# Editing a nanobody against a bacterial DUF3368 protein

The surface this nanobody covers on its target, a bacterial DUF3368 domain-containing protein, consists of two helical stretches and the loop between them. It mixes hydrophobic side chains with a lysine and an aspartate. Every binding outcome here is a prediction drawn from a modeled interface, so neither structures nor outcomes are measured.

Target sequence: MTDKGIVVNTSPWIALSICGQIPLLEKLYTDVCVPLHVKEEIMAGGRKSFGVYELETCEWVRIEKVHDIEKIKLLYELEQGEAEVIILAKEKGIQHVLIDEKIARLQAKVLGLKVIGTLGVLLMAKKKGLLNSIKPAIAKILGNGIWIRDEIVVGILQDAGEE

Starting nanobody: QVQLQESGGGLEQAGDSLRLSCAASGLPFDIYGMGWFRQAPGKEREFVAYINWDGDDTYYTNSVKGRFTISRDNAKNTVYLQMNSLKPEDTAVYYCARVKRGPGRGSAGGYAYWGQGTQVTVSS

Predicted structure:
């Protein structure tokens, strides 16, 4: 894997925590960034909430403050965390963003960023030999209250050869 | 599209045993929790048993604990309900369903793809 960075949004961080796969980010990317507002969103769930322990203990995660607050306001269709992911990526010259929400993904793509979702991280990890199967991770995500449309699940399982 | 079909219902006497099966078709099956519910005449559908995707977490309504066992065979896309020590109060149409949202367990609102049901009748 070439040297590359990623900026991570709240919901994918939580989903990866639910399935115990936060460490995949370190294995797949050399620079993992979380905007300050996204950290605040994750921490607001309290000490027992998914993602909090990992955010507090992972030494390889950089927490970064977005500088250009005015550009965040121009992305007014997005939640602040999503907008900060996109703007931070542009500010730092980071090409990849980890975003699951549809409108934020589209806006990131329009702005020239490379977008991956939670299920995409799992698929890439399997294709690189870091996971034997993506089914257990998906099952844990679904079983802990995250809804994923059936056709998306079917599609990712087909792409992984686990249909 | 997931389709579920229950089988194994019938007429039994109190104290007898019966095993229900729920066969699933369509993907995905083996990453979802499954549940059994029942509906007696004139009553609302009530929760009976839940099993998670790999079978290591189960949950039962109090009236069937110790008598009923839920299990699954993911290779056969099938979930089972073993019903021992049947009582007349167990008389109902039994339904299986797949978890749609959340942990599933005792709330019918978290389930979807309900089967057509299988009748269990227990005479005294």

Numbering runs sequentially along each chain, with no antibody scheme. In the starting binder's CDR1, P28 rests against target V154 and L157, D30 forms a salt bridge with target K135, and I31 and Y32 meet target L142. W53 in CDR2 covers target P136 and A139. In CDR3, R101 lies against target W147, while R98 and Y113 join Y32 in polar contacts with target D150. This design is the first lead.

## 1. D30W/Y32I

The D30W/Y32I mutant is predicted to bind far less strongly than the current lead. It removes the carboxylate paired with target K135 and the tyrosine hydrogen-bonded to target D150. No reliable bound structure emerges, and either loss could be responsible.

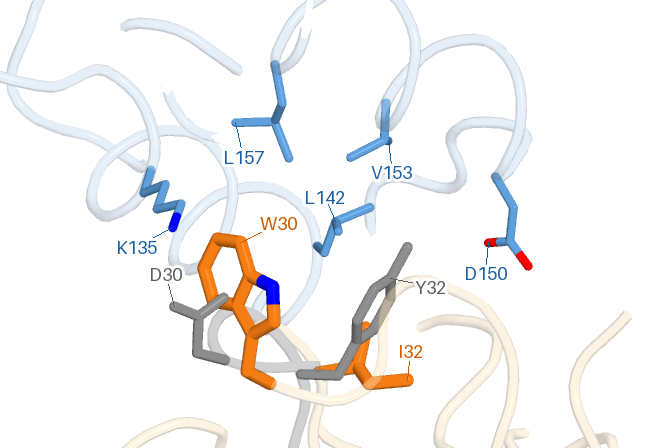
D30W/Y32I near target K135, L142 and D150, with old side chains gray, new ones orange and target residues blue. Here and below, any dashes link polar atoms that lie close in one sampled model; the text follows the consensus of the predictions, so the two can differ.

## 2. D30N/P103S

Relative to the current lead, D30N/P103S seems to strongly disfavor complex formation in the modeled result, and the binder's placement is uncertain. Asparagine keeps aspartate's shape but lacks the charge that complements target K135. P103 only grazes target G143, yet replacing it may loosen CDR3, so the charge cannot take all the blame.

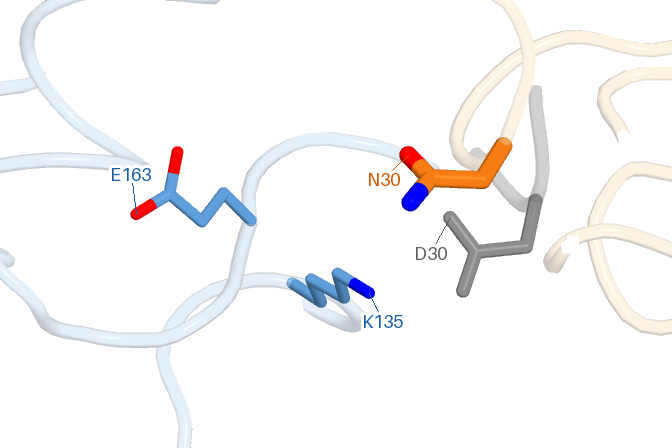
D30N with target K135 and E163.

## 3. K100Q

Where K100Q is made, predicted affinity climbs, and this mutant becomes the current lead. Lysine brushes target W147, while glutamine lightly touches both W147 and D150. Such faint contacts do little to explain the gain, though a neutral amide may be easier to accommodate here.

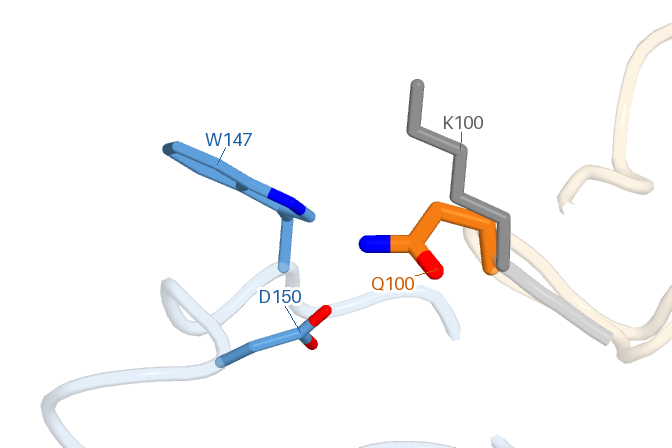
K100Q beside target W147 and D150.

## 4. P103M

The P103M mutant is expected to bind about as strongly as the current lead and is not kept. Proline skims target G143, whereas the longer methionine settles against target N144. Added flexibility may offset the added packing.

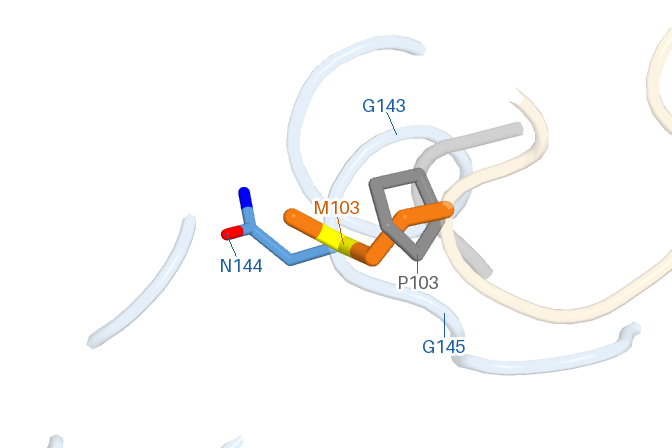
P103M beside target G143, N144 and G145.

## 5. Q100W/G102S

Compared with the current lead, Q100W/G102S is predicted to disfavor complex formation. W100 packs against target W147, and S102 hydrogen-bonds to the backbone of target G145, but binder P28 loses its contact with target L157. Local gains may come at the expense of fit elsewhere.

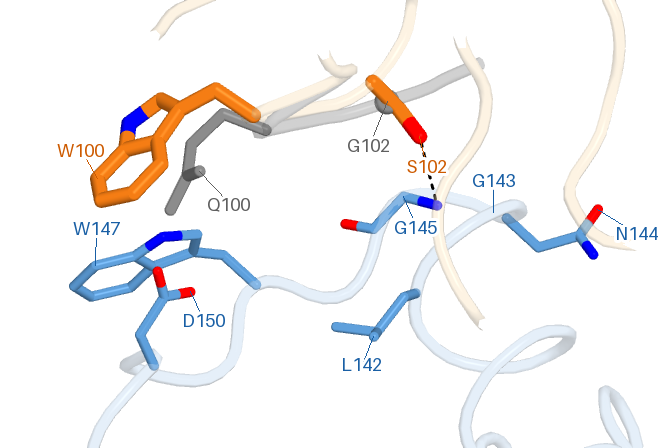
Q100W/G102S with target G145, W147 and their neighbors.

## 6. P28V/D54N/R101T/P103I

With P28V/D54N/R101T/P103I, modeled affinity rises, and all four edits carry forward. V28 and T101 retain their predecessors' contacts with target L157 and W147, respectively. I103 grazes target N144 and G145, position 54 still makes no lasting contact, and binder Y113 gains packing against target D150. The β-branched side chains may help shape the loops, but no single edit can be credited.

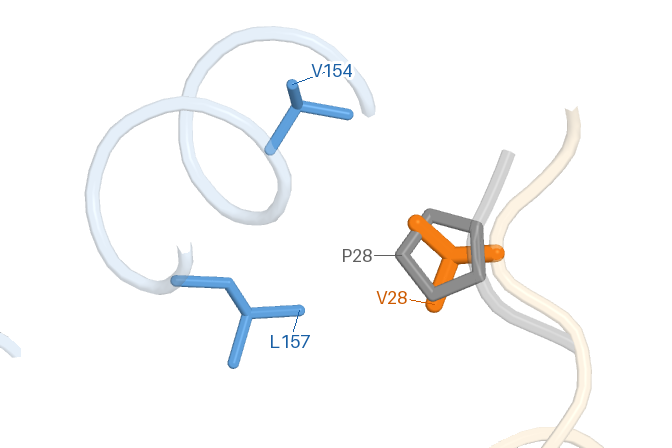
P28V beside target V154 and L157.

## 7. G104P/S107D

The G104P/S107D mutant is predicted to bind more strongly, and it becomes the current lead. Neither position steadily touches the target, before or after. However, binder Q100 trades a hydrogen bond to target D150 for packing against W147, and binder T101 gains contact with target G145 and a hydrogen bond to the L142 backbone. Proline restricts the backbone far more than glycine, so a reshaped CDR3 is plausible.

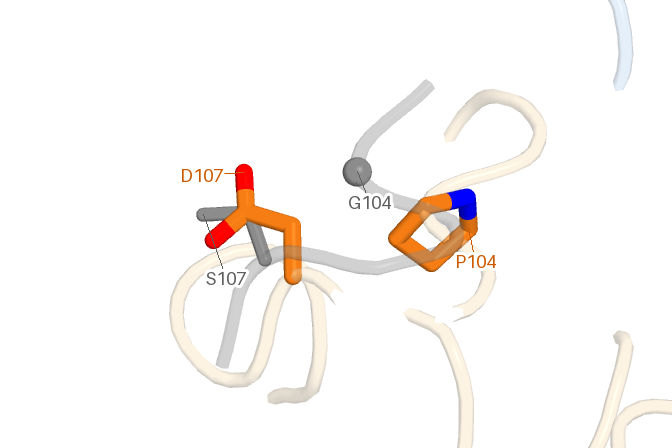
G104P/S107D, with no target residue close enough to draw.

## 8. V28P/Q100D/I103L/G106D

Relative to the current lead, V28P/Q100D/I103L/G106D is computed to disfavor complex formation heavily. D100 puts a negative charge near target D150, a likely source of repulsion. P28 meets target V154 instead of V153 and L157, and binder T101 loses its hold on target L142 and G145. Neither L103 nor D106 offers a steady contact in return.

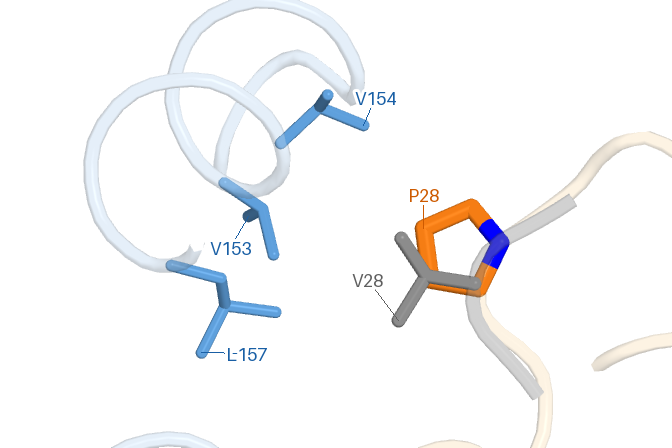
V28P beside target V153, V154 and L157.

## 9. D30P/Y32F/I103K/Y113I

Where D30P/Y32F/I103K/Y113I is made, predicted affinity falls steeply. The edits remove the salt bridge to target K135 and the hydrogen bond from binder Y113 to target D150. Without a dependable model of this complex, the new side chains cannot be judged separately.

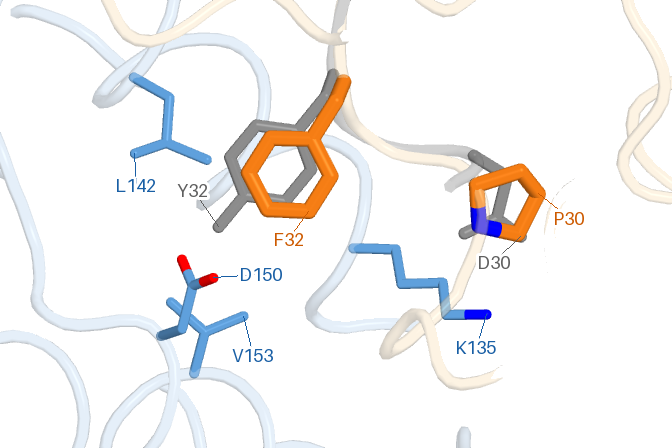
D30P and Y32F laid onto the earlier design's pose, near target K135, L142 and D150.

## 10. Q100K/T101R

The Q100K/T101R mutant, which restores two starting residues, is expected to bind much less strongly. K100 only brushes target W147. R101 lies against that ring but lacks threonine's hydrogen bonds to the backbone of target L142 and I146. Long, positive side chains appear ill-suited here, consistent with mutant 3.

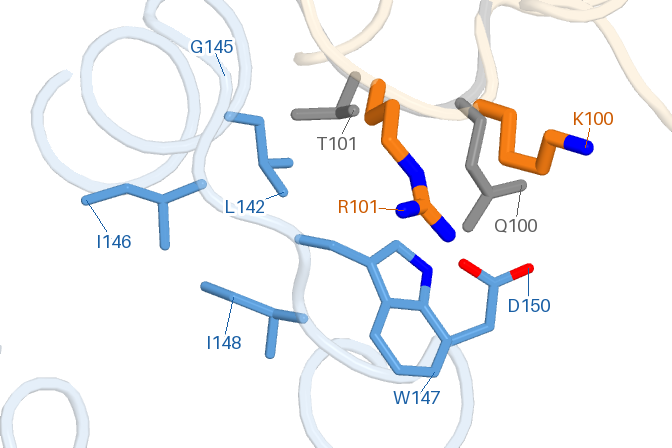
Q100K/T101R with target L142, I146, W147 and D150.

## 11. V99A/A108E/G110N

Against the current lead, V99A/A108E/G110N is predicted to favor complex formation, and the edits are kept. None of these positions holds a target contact in either form. Binder Q100 gains a hydrogen bond to target W147 and binder I103 settles against target N144, while binder T101 gives up its hydrogen bonds to the target backbone. The benefit again looks indirect, perhaps through loop shape.

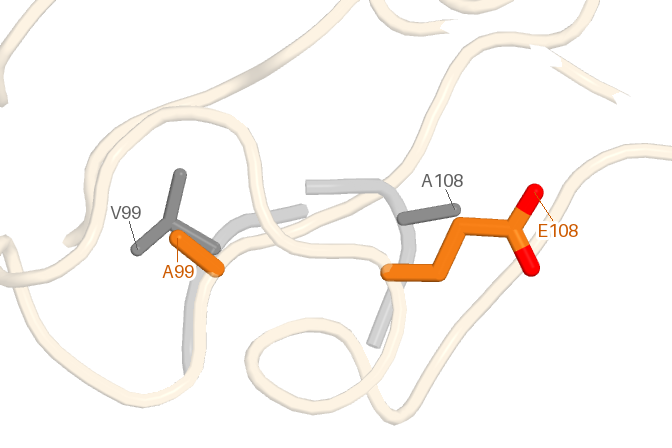
V99A and A108E, with no target residue near enough to show.

## 12. V28N/I31M/Y32M/W53M

With V28N/I31M/Y32M/W53M, computed affinity drops sharply, leaving no trustworthy binding mode. The replaced residues cover much of the target's helical surface, including P136, I138, A139, L142 and L157. Flexible methionines may fail to reproduce branched and aromatic shapes, and polar asparagine seems a poor partner for leucine.

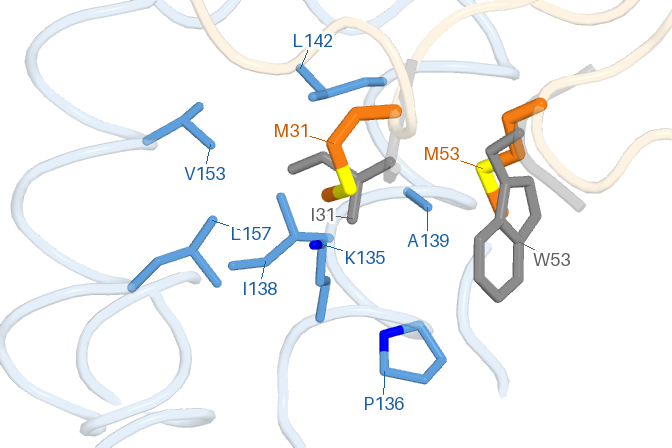
I31M and W53M near target P136, I138, A139 and L142.

## 13. I103S

The I103S mutant is predicted to bind far less strongly. Isoleucine rests against target N144, whereas serine just reaches G143, and binder Q100 loses its hydrogen bond to target W147. Since proline and methionine perform alike in mutant 4, nonpolar bulk that supports the loop may matter more than any particular contact.

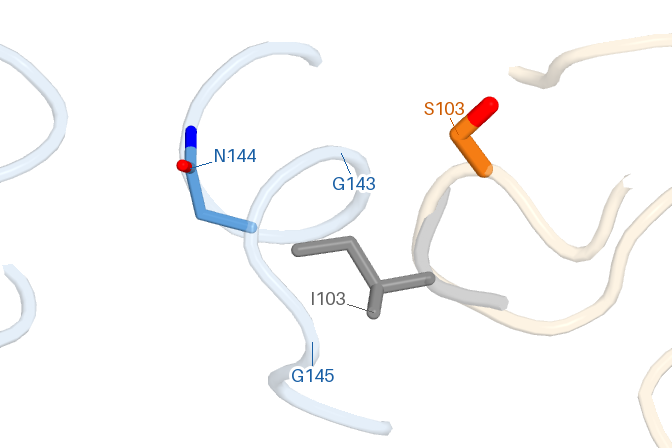
I103S beside target G143, N144 and G145.

## 14. Q100L/A112D

Relative to the current lead, Q100L/A112D is expected to disfavor complex formation. Leucine still touches target W147, but its side chain cannot hydrogen-bond. D112 brings like charge toward target D150, where alanine makes no steady contact. Binder I103 and Y113 also lose packing, and either edit could contribute.

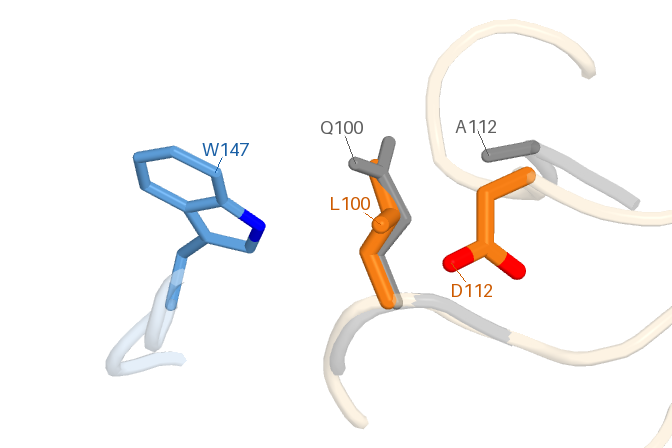
Q100L/A112D with target W147.

## 15. I31R/Y32W/Q100S/Y113E

Where I31R/Y32W/Q100S/Y113E is made, predicted affinity plunges. The complex cannot be modeled with confidence, but the old contacts suggest several problems: charge and bulk arrive near target L142, a shorter side chain faces target W147, and an acid replaces a partner of target D150.

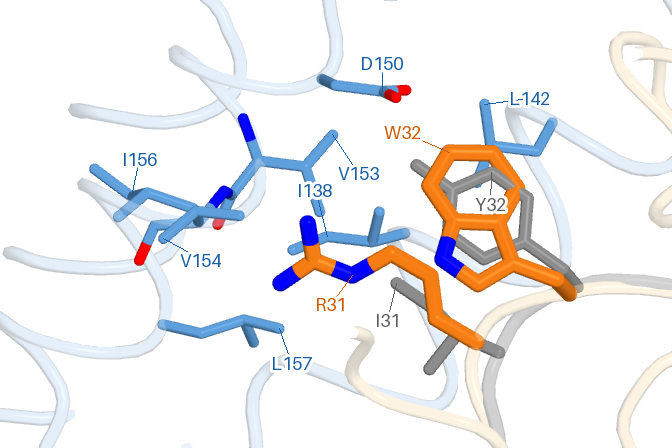
I31R and Y32W laid onto the earlier design's pose, near target I138, L142 and D150.

## 16. D30E/I103L

The D30E/I103L mutant is predicted to bind less strongly. E30 keeps the salt bridge to target K135 but not the packing, and L103 still meets target N144. Binder Y32 regains a hydrogen bond to target D150, while binder I31, Q100 and Y113 lose interactions. Even conservative edits can apparently disturb their neighbors.

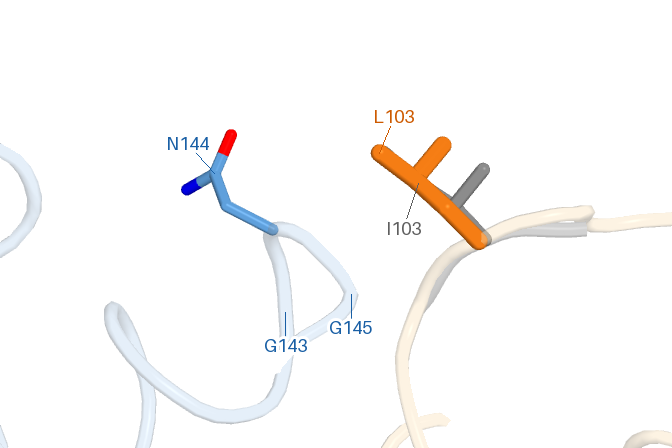
I103L beside target G143, N144 and G145.

## 17. Q100R/G102S/I103F

Compared with the current lead, Q100R/G102S/I103F is expected to greatly disfavor complex formation. R100 touches target W147 without glutamine's hydrogen bond, and F103 finds no stable contact. S102 keeps glycine's backbone hydrogen bond with target L142 and adds contact with G143. Binder T101 leaves target W147 and gains hydrogen bonds to the target backbone, which apparently do not compensate.

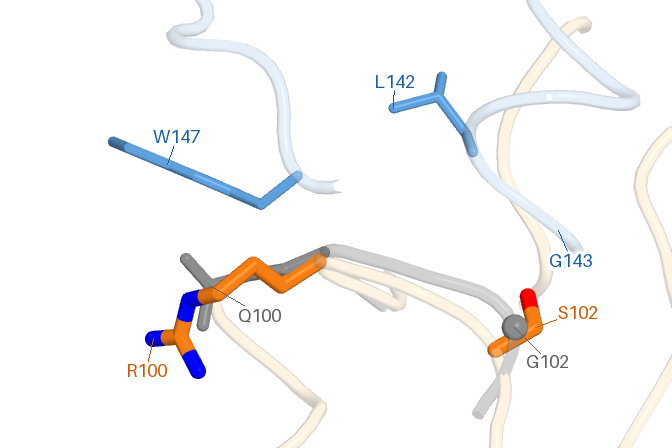
Q100R and G102S with target L142, G143 and W147.

## What this target wants

The best design overall is mutant 11, which carries P28V/D54N/V99A/K100Q/R101T/P103I/G104P/S107D/A108E/G110N. Its interface is modeled with confidence, and it is predicted to bind far better than the start.

Final sequence: QVQLQESGGGLEQAGDSLRLSCAASGLVFDIYGMGWFRQAPGKEREFVAYINWNGDDTYYTNSVKGRFTISRDNAKNTVYLQMNSLKPEDTAVYYCARAQTGIPRGDEGNYAYWGQGTQVTVSS

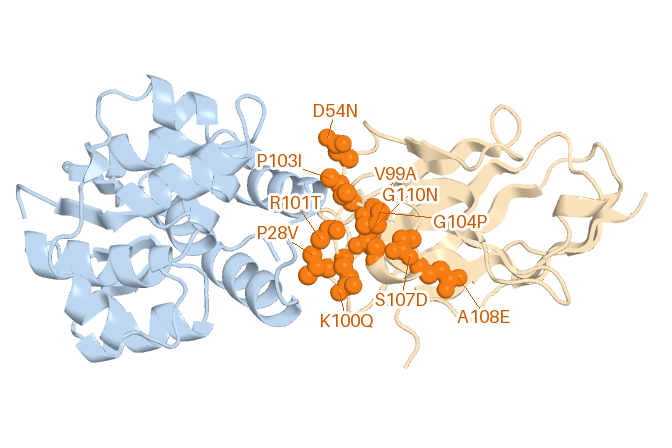
The final complex, with the target pale blue, the binder pale orange and side chains that differ from the start as orange spheres.

On the target's helices, the predictions favor branched or aromatic binder residues: V28 against target L157, I31 and Y32 around target L142, and W53 over target P136 and A139. They also favor complementary polar partners, with binder D30 facing target K135 and binder R98 and Y113 facing target D150. This evidence comes from modeled contacts and combined edits, and R98 is never varied.

Along the target's loop, the predictions favor binder Q100's neutral amide and a compact T101 beside target W147, a backbone hydrogen bond from G102 to target L142, and nonpolar I103 against target N144. Single edits support the choices at 100 and 103 most directly. CDR3 positions outside the interface also deserve attention, probably because they position these residues.

The predictions discourage acids near target D150, lysine at binder position 100, serine at 103, and wholesale replacement of the CDR1 contacts.